# Shaping a nanobody against an Aerococcus carrier-like protein

The target is a putative Se/S carrier protein-like domain-containing protein from Aerococcus, and the sequence here may be just one domain of it. The binding site spans helix, strand and loop surfaces. The binder is a 124-residue nanobody, with three binding loops (CDR1 to CDR3) on a supporting framework.

Target sequence: MTIFLLTFKGAQAAMQGEKEFKEAGFSARLVPTPESISAACGLALRIKNTNFEDINQFFSQERRKGTGLYLIEGEGRSKQYTALDWN

Starting nanobody: QVQLVESGGSLVQPGGSLRLSCAASGRTDSIIIMGWFRQAPGKEREFVAAINLKGNSTNYADSAKGRFTLSRDNTKNTVYLQMNSLKPDDTAVYYCAAFVAIDVDDDTYVSRYWGQGTQVTVSS

Computed backbone of the complex, before any changes:
């Protein structure tokens, strides 16, 4: 099962993203941004049960500014985050 | 678990200023973001401003930029919203929010806590 992490520049963008993804039917939930990705420990969106193509079609190119998309692999403290080409 | 108490809401004339306070108590060590939302009658609750407690970075809704300033007291788990140049469109109940990291099994997610709200009325 593929799990993605979508990171944002600030809390407002993350909360707006959560609303939009949920309204579109994605299994999305707010999580703390992993420290390995950002020392600021902000908000990110975990998106389950989907694929890159669906996210790519839904989230327009102009809205991706300041965001990052990651593939999540593993569990718990051994989770690994692989940055994807997102532009 | 986390309790939020807002204060400072009042009646004020257009162009006036007001400072809102929100004090967090309870399990505050897991709070990652605190902020303010507002809800005018007949409208959806909307984001106003938030601060990331680890890095102290802030962000603001477009309607608040340049007029509202969010700050915090690092020693008291308290955030403040300084509202200047108030307009009638700013009339709303203002809610403090805390975003708390919650560990469940092998996962961490964010849960939201809300205060009771404080009324701000901008009118002649």

Residues are numbered sequentially along each chain, not by an antibody scheme. The target's helices contribute Ala11, Gln12, Met15, Glu18 and Lys19 to the site, and its strands contribute Arg29 through Pro32, Leu43 and Arg46. Its loops add Lys9, Gly10, Cys41, Gly42, Gly76 and Lys79.

All structures and binding effects described here are computed, and none is measured. Each variant makes replacements in the nanobody, starting from the best design so far, and is compared with that design.

## 1. Asn59 to Ser and Arg112 to Lys

Asn59 in CDR2 hydrogen-bonds to the backbone of target Gln12, while Arg112 in CDR3 forms a salt bridge with target Glu18. The predicted interaction is essentially unaffected, so the starting design stays. Ser59 makes no steady contact, but Lys112 keeps the bridge, suggesting that either positive side chain can serve Glu18.

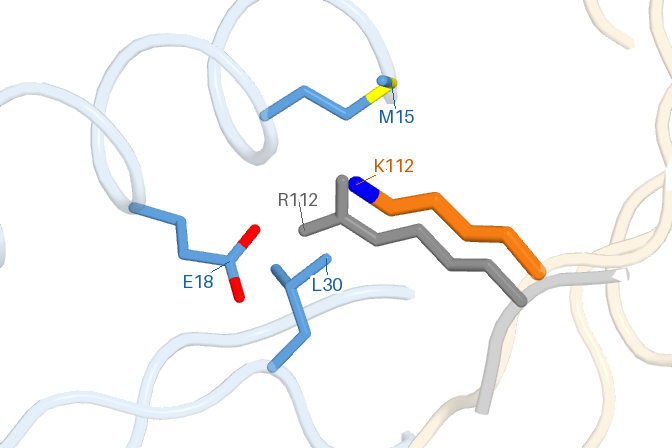
Arg112 to Lys near target Met15, Glu18 and Leu30, with the old side chain gray, the new one orange and target residues blue. Throughout, dashed lines are the polar contacts of just the one model drawn; some don't hold up in repeat predictions, and the text doesn't count them.

## 2. Asn59 to Tyr and Ala101 to Lys

Asn59 bonds to the target's Gln12 backbone, and Ala101 in CDR3 only grazes target Pro32. This variant is predicted to bind more weakly and is set aside. Tyr59 rests on target Gly10 and Cys41 without that bond, Lys101 meets Pro32, and binder Asn52 and Asp107 each lose a polar contact. The added packing may not repay these losses.

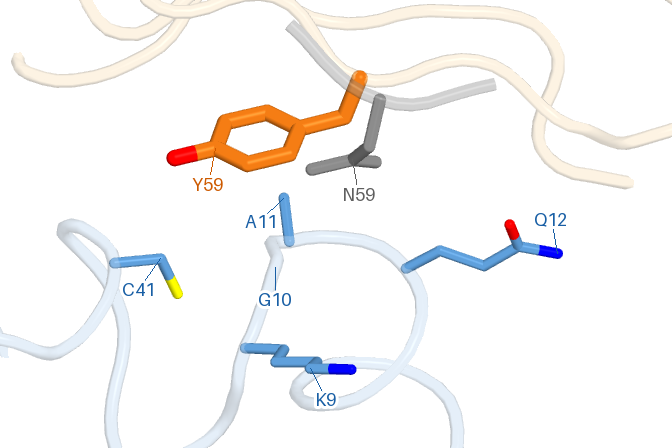
Asn59 to Tyr beside target Gly10, Gln12 and Cys41.

## 3. Lys54 to Tyr and Phe99 to Val

Lys54 in CDR2 pairs with target Glu35 and touches Ala40; Phe99 in CDR3 lies against target Met15 and Leu43. With both replacements, the binder is expected to bind far worse, and neither is kept. No reliable bound arrangement emerges, so contacts cannot explain the result. Removing a charge and shrinking a hydrophobic side chain could each contribute.

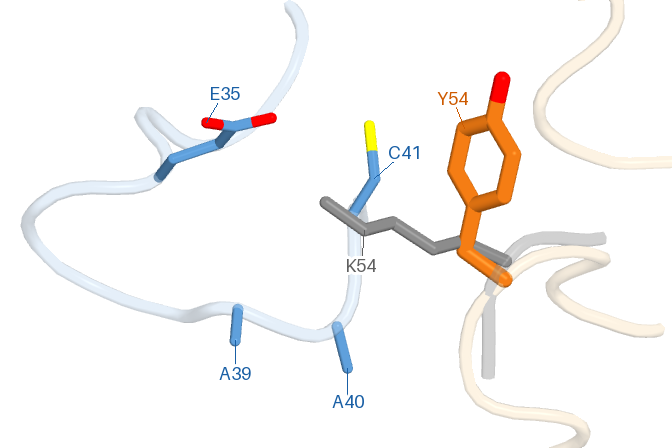
Lys54 to Tyr near target Glu35, Ala40 and Cys41.

## 4. Phe99 to Met and Ala101 to Phe

Phe99 covers target Met15 and Leu43, while Ala101 sits at the edge of target Pro32. Together, these replacements strongly disfavor predicted binding and are dropped. Again the model cannot place the binder with confidence. Both variants lacking the ring at 99 fare badly, which hints that it matters, though each carries another replacement.

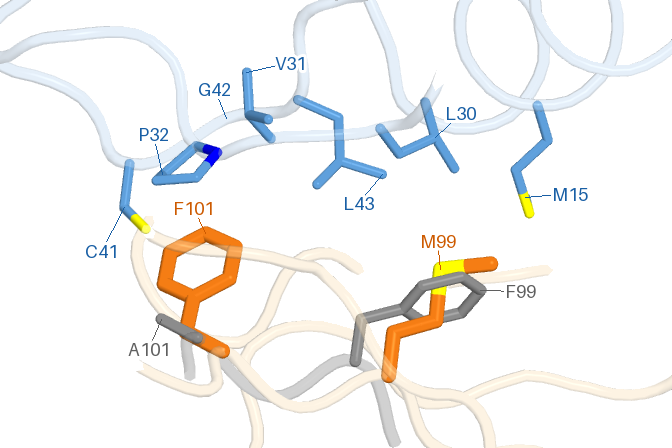
Phe99 to Met and Ala101 to Phe near target Met15, Pro32 and Leu43.

## 5. Ile33 to Phe

Ile33 in CDR1 nestles against target Ala11 and Leu43. With Phe here, modelled binding drops, so Ile stays. The ring keeps both partners and adds target Cys41 and Gly42, but binder Asn52 loses its bond to the target's Ala40 backbone. A bulky ring may crowd this spot: more contact need not mean a better fit.

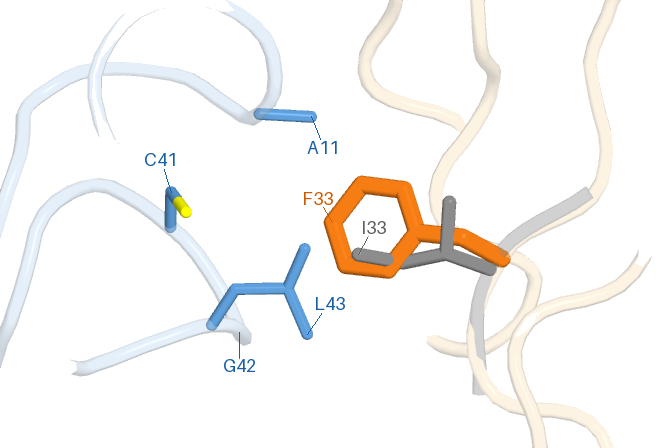
Ile33 to Phe among target Ala11, Cys41, Gly42 and Leu43.

## 6. Ala101 to Thr

Ala101 makes only glancing contact with target Pro32. The computed interaction is about unchanged, and Ala is retained. Thr101 packs against Pro32 while binder Ile32 loses its contact there, so one contact seems simply to substitute for another.

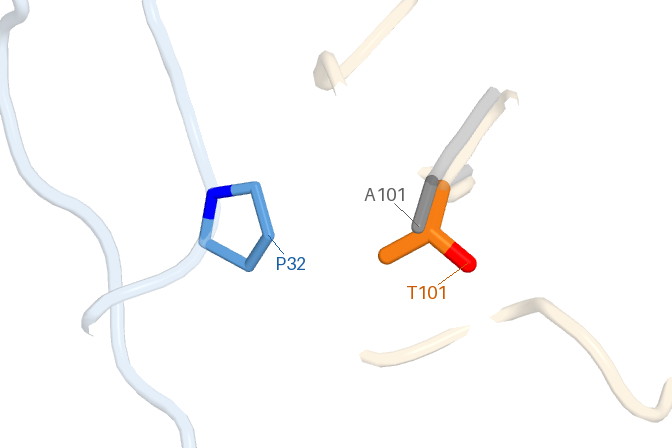
Ala101 to Thr beside target Pro32.

## 7. Asn52 to Glu and Thr108 to Asp

Asn52 in CDR2 hydrogen-bonds to the backbone of target Ala40 and Cys41, and Thr108 in CDR3 leans on target Pro32. This variant is predicted to bind more strongly and becomes the best design so far.

Glu52 packs against Cys41 and bonds to the target's Gly42 backbone, while Asp108 stays on Pro32. Binder Ile32 gains contact with Gly42 and Ala101 with Pro32, although Asp107 loses its bridge to target Lys79. A carboxylate is a good acceptor for backbone NH groups and may seat the binder better on this loop, but the two replacements' effects cannot be separated.

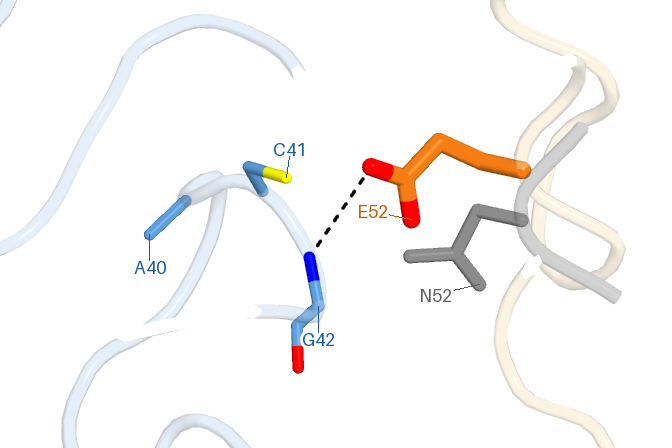
Asn52 to Glu beside target Ala40, Cys41 and Gly42.

## 8. Asp107 to Glu

Asp107 in CDR3 now forms salt bridges with target Arg29 and Arg46. The replacement is predicted to be roughly binding-neutral and is not adopted. Glu107 keeps only the Arg46 bridge, and binder Ile32 picks up target Leu43. Either acid appears able to serve Arg46.

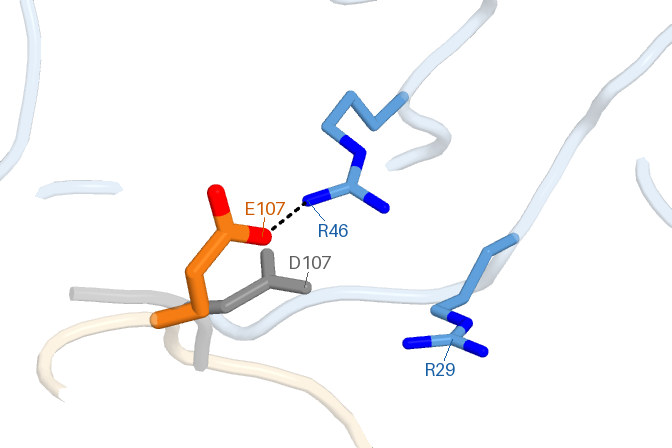
Asp107 to Glu near target Arg29 and Arg46.

## 9. Glu52 to Gln and Tyr109 to Val

Glu52 engages target Cys41 and the Gly42 backbone; Tyr109 in CDR3 lies against target Arg29. Binding falls in the model, and both replacements are discarded. Val109 still touches Arg29, but Gln52 only brushes the loop, and binder Ile32 loses Gly42. This fits a role for the carboxylate at 52, though losing the tyrosine may also cost something.

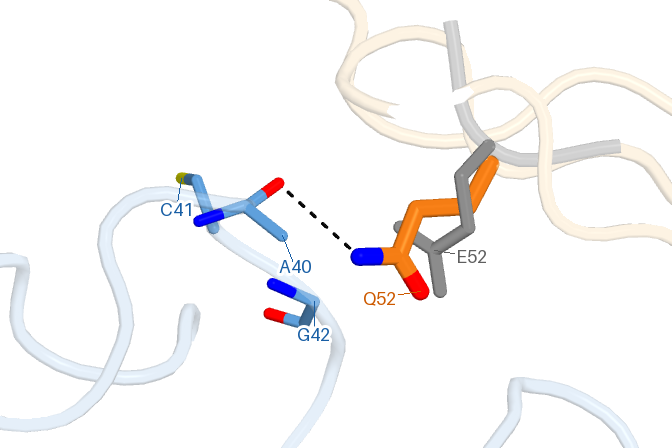
Glu52 to Gln beside target Ala40, Cys41 and Gly42.

## 10. Val110 to Ile and Ser111 to Asp

In CDR3, Val110 touches target Leu30, Val31, Pro32 and Leu43 and shares a backbone hydrogen bond with Leu30. Ser111 has no lasting partner. The predicted interaction benefits, making this the best design so far.

Ile110 keeps all four packing partners, though the backbone bond is not seen here, and Asp111 has no steady contact. Binder Asp108 gains a backbone hydrogen bond to target Arg29, while Ile32 leaves Pro32. Isoleucine's extra carbon may fill the hydrophobic patch better, but an indirect effect of Asp111 remains possible.

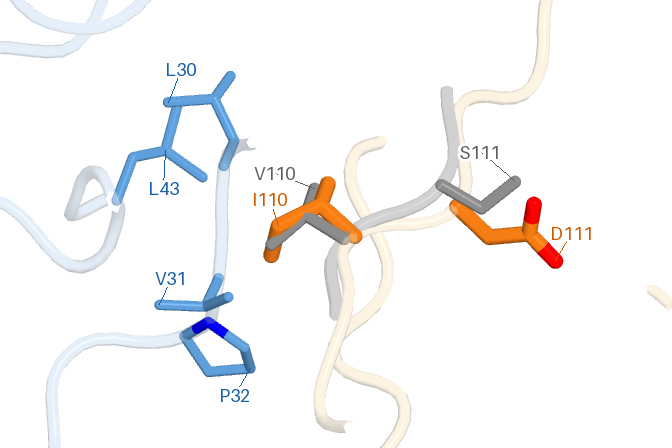
Val110 to Ile and Ser111 to Asp near target Leu30, Val31, Pro32 and Leu43.

## 11. Ile33 to Trp and Tyr109 to Asp

Ile33 now rests on target Leu43, and Tyr109 skims the target strand from Arg29 to Pro32. This variant is predicted to bind much more weakly and is rejected. Trp33 reaches target Ala11, Met15 and Leu43. Asp109 bridges to Arg29, but binder Asp107 and Asp108 lose their links to that arginine, and binder Arg112 approaches the like-charged target Lys22. Crowding at 33 and a disturbed CDR3 are both plausible causes.

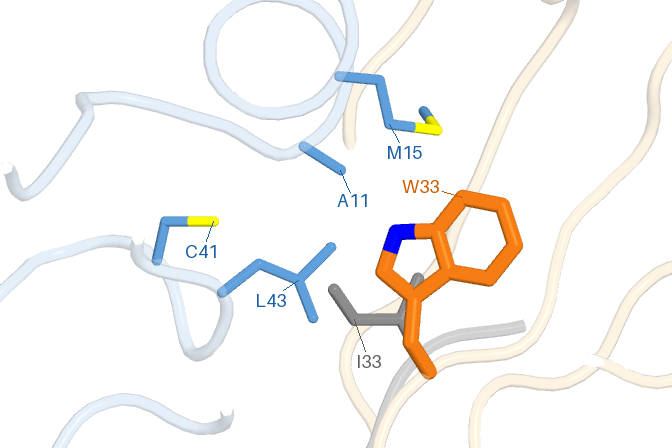
Ile33 to Trp among target Ala11, Met15, Cys41 and Leu43.

## 12. Ile33 to Tyr and Tyr109 to His

Ile33 contacts target Leu43, while Tyr109 lies lightly along target Arg29 to Pro32. With these replacements, the binder is expected to bind worse, so neither is kept. Tyr33 touches target Ala11 and Leu43 and bonds to the Gly42 backbone, and His109 bonds to Arg29. However, binder Glu52 loses its packing on target Cys41, and Asp106 its bond to target Gly76. A ring at 33 may again be unsettling its neighbors.

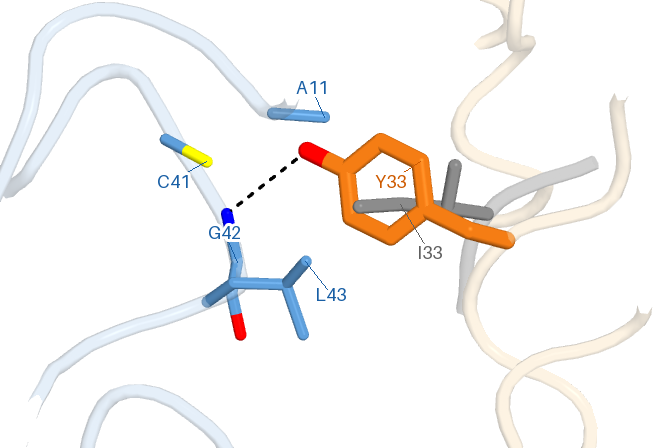
Ile33 to Tyr among target Ala11, Cys41, Gly42 and Leu43.

## 13. Asn59 to Gln and Asp108 to Ile

Asn59 bonds to the target's Gln12 backbone; Asp108 touches target Pro32 and bonds through backbone to Arg29. The pair disfavors predicted binding and is left behind. Gln59 bonds to the backbone of both target Ala11 and Gln12, and Ile108 keeps Pro32. Yet binder Ala101 loses Pro32, Asp106 loses target Gly76, and positions 107 and 108 let go of Arg29. CDR3 may be seated less well, but neither replacement can be singled out.

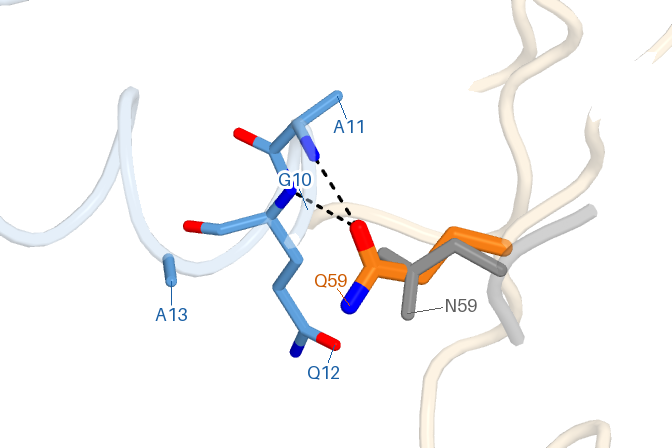
Asn59 to Gln beside target Gly10, Ala11 and Gln12.

## 14. Ser57 to Asn

Ser57 in CDR2 has no stable contact with the target. With Asn in its place, modelled binding holds about steady, and Ser stays. Asn57 bonds to the backbone of target Lys9, and binder Asn59 adds packing on target Gln12. A peripheral hydrogen bond may gain little because it only replaces one with water.

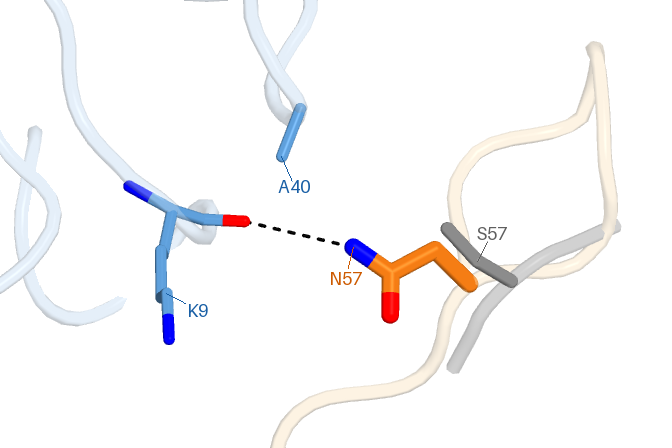
Ser57 to Asn near target Lys9 and Ala40.

## 15. Asn59 to Val and Tyr109 to Phe

Asn59 holds the target's Gln12 backbone, and Tyr109 grazes target Arg29 to Pro32. The predicted interaction suffers greatly, and the variant is dropped. Val59 scarcely reaches target Ala11 and Gln12, while Phe109 packs against target Arg29 and Arg46. Binder residues 106 to 108 lose polar links to Arg29 and target Gly76. Both replacements remove hydrogen-bonding groups, but Ser59 loses the Gln12 bond without apparent harm, so that bond alone is an unlikely explanation.

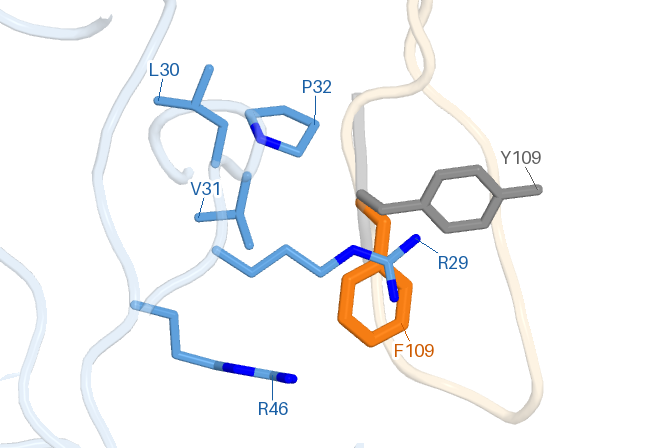
Tyr109 to Phe near target Arg29, Pro32 and Arg46.

## 16. Ile33 to Val

Ile33 sits against target Leu43. This variant is predicted to bind more strongly and becomes the best design so far. Val33 touches both target Ala11 and Leu43. Binder Ile32 also reaches Leu43, and Asn59 gains target Gly10 and a bond to the Ala11 backbone, although Asp107 and Asp108 lose their links to target Arg29. Trimming one carbon probably lets CDR1 and CDR2 settle closer, consistent with the poorer predictions for rings here.

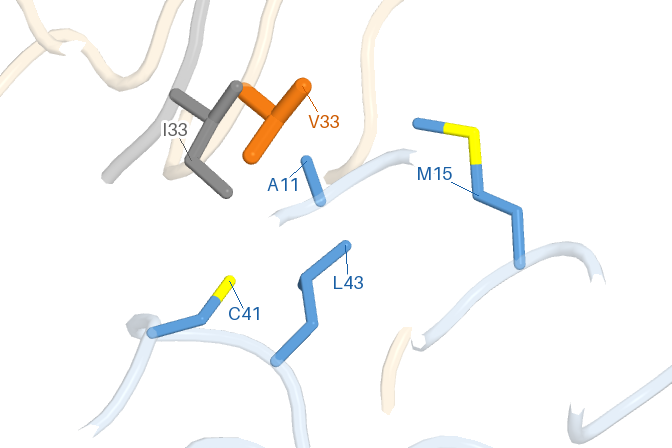
Ile33 to Val among target Ala11, Met15, Cys41 and Leu43.

## 17. Val33 to Thr and Phe99 to Tyr

Val33 meets target Ala11 and Leu43, and Phe99 covers target Met15, Leu30 and Leu43. With both replacements, the binder is expected to bind about equally well, so Val and Phe remain. Thr33 makes only light contact, Tyr99 keeps all three partners, and binder Arg112 loses its bridge to target Glu18. Preserving a small residue at 33 and a ring at 99 may be enough, though opposing effects could also cancel.

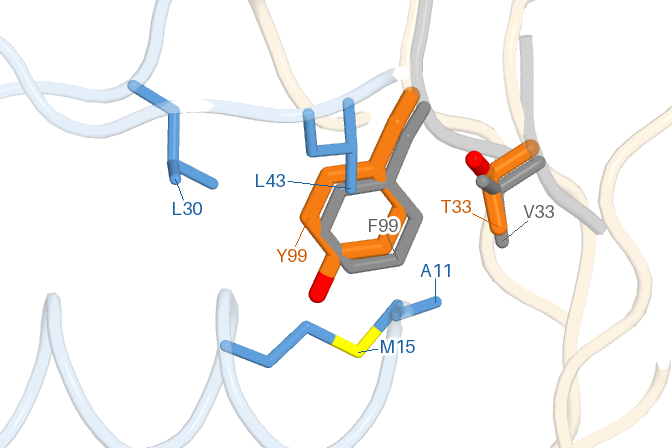
Val33 to Thr and Phe99 to Tyr near target Ala11, Met15, Leu30 and Leu43.

## 18. Asp106 to His

Asp106 in CDR3 touches target Gly76 and makes a backbone hydrogen bond to target Lys79. The replacement is roughly neutral for predicted binding and is not carried forward. His106 rests on target Gly76 and Arg77 without that bond, suggesting that this position does not need a negative charge.

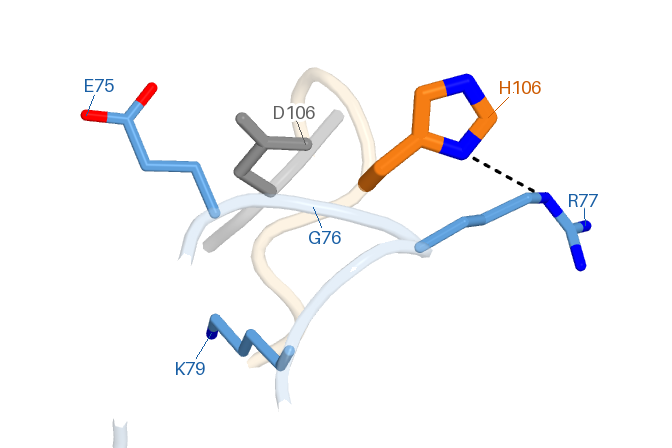
Asp106 to His near target Gly76, Arg77 and Lys79.

## 19. Asp108 to Leu

Asp108 leans on target Pro32. With Leu here, computed binding stays about level, and Asp is retained. Leu108 keeps Pro32, binder Tyr109 gains target Arg46, and Asp106 loses target Gly76. The charge at 108 seems dispensable in this design, which points tentatively to Glu52 as the source of the gain in variant 7.

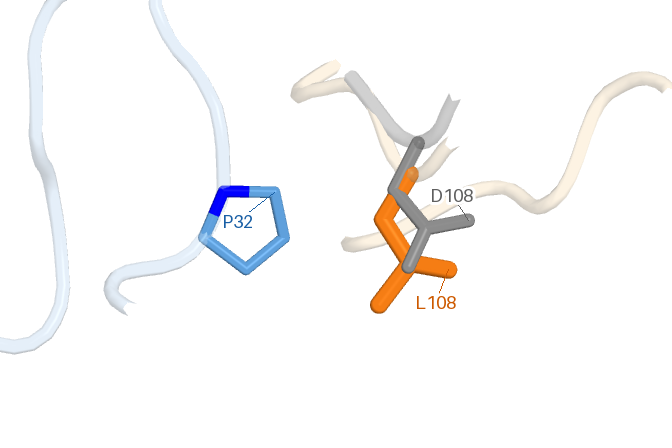
Asp108 to Leu beside target Pro32.

## The resulting design

The overall best is variant 16, which carries Ile33 to Val, Asn52 to Glu, Thr108 to Asp, Val110 to Ile and Ser111 to Asp. It is predicted to bind far better than the starting nanobody, and its interface is modelled with confidence.

Final nanobody: QVQLVESGGSLVQPGGSLRLSCAASGRTDSIIVMGWFRQAPGKEREFVAAIELKGNSTNYADSAKGRFTLSRDNTKNTVYLQMNSLKPDDTAVYYCAAFVAIDVDDDDYIDRYWGQGTQVTVSS

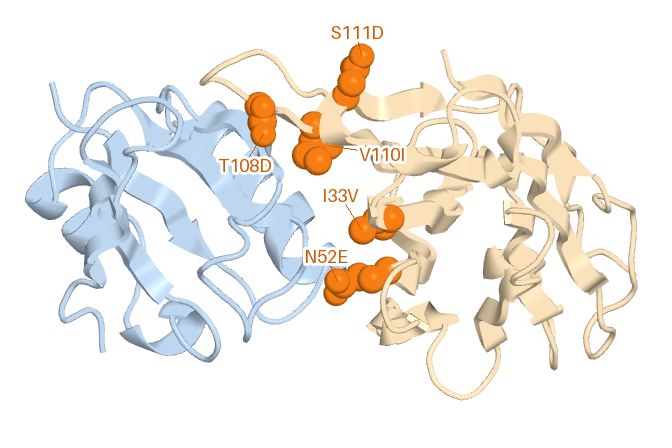
The whole final complex, with the target pale blue, the binder pale orange and side chains that differ from the start as orange spheres.

## What this target wants from a binder

The predictions favor well-fitted hydrophobic cover over the target's Ala11, Met15, Leu30 to Pro32, and Leu43. On the binder, that means a small side chain at 33, preferably Val, an aromatic ring at 99, and a branched hydrophobic residue such as Ile at 110, whose backbone also pairs with target Leu30. Binder Ile32 and the framework's Phe37 and Phe47 complete the cover, though they are untested here.

Around this core, the favored design places Glu52 against the target's Gly42 backbone and Asn59 against the backbone of Ala11 and Gln12. An acid at binder 107 faces target Arg46, and a positive side chain at 112 faces target Glu18, although that bridge may be dispensable. Binder positions 57, 101, 106 and 108 each tolerate at least one alternative without a predicted gain.

The clearest thing to avoid is a large ring at binder position 33. Removing the ring at 99, enlarging 101 to Lys or Phe, replacing Tyr109, or putting Tyr, Gln or Val at 59 also accompanies weaker predicted binding, though always alongside another replacement. The predictions favor a new contact only when the surrounding interface still fits.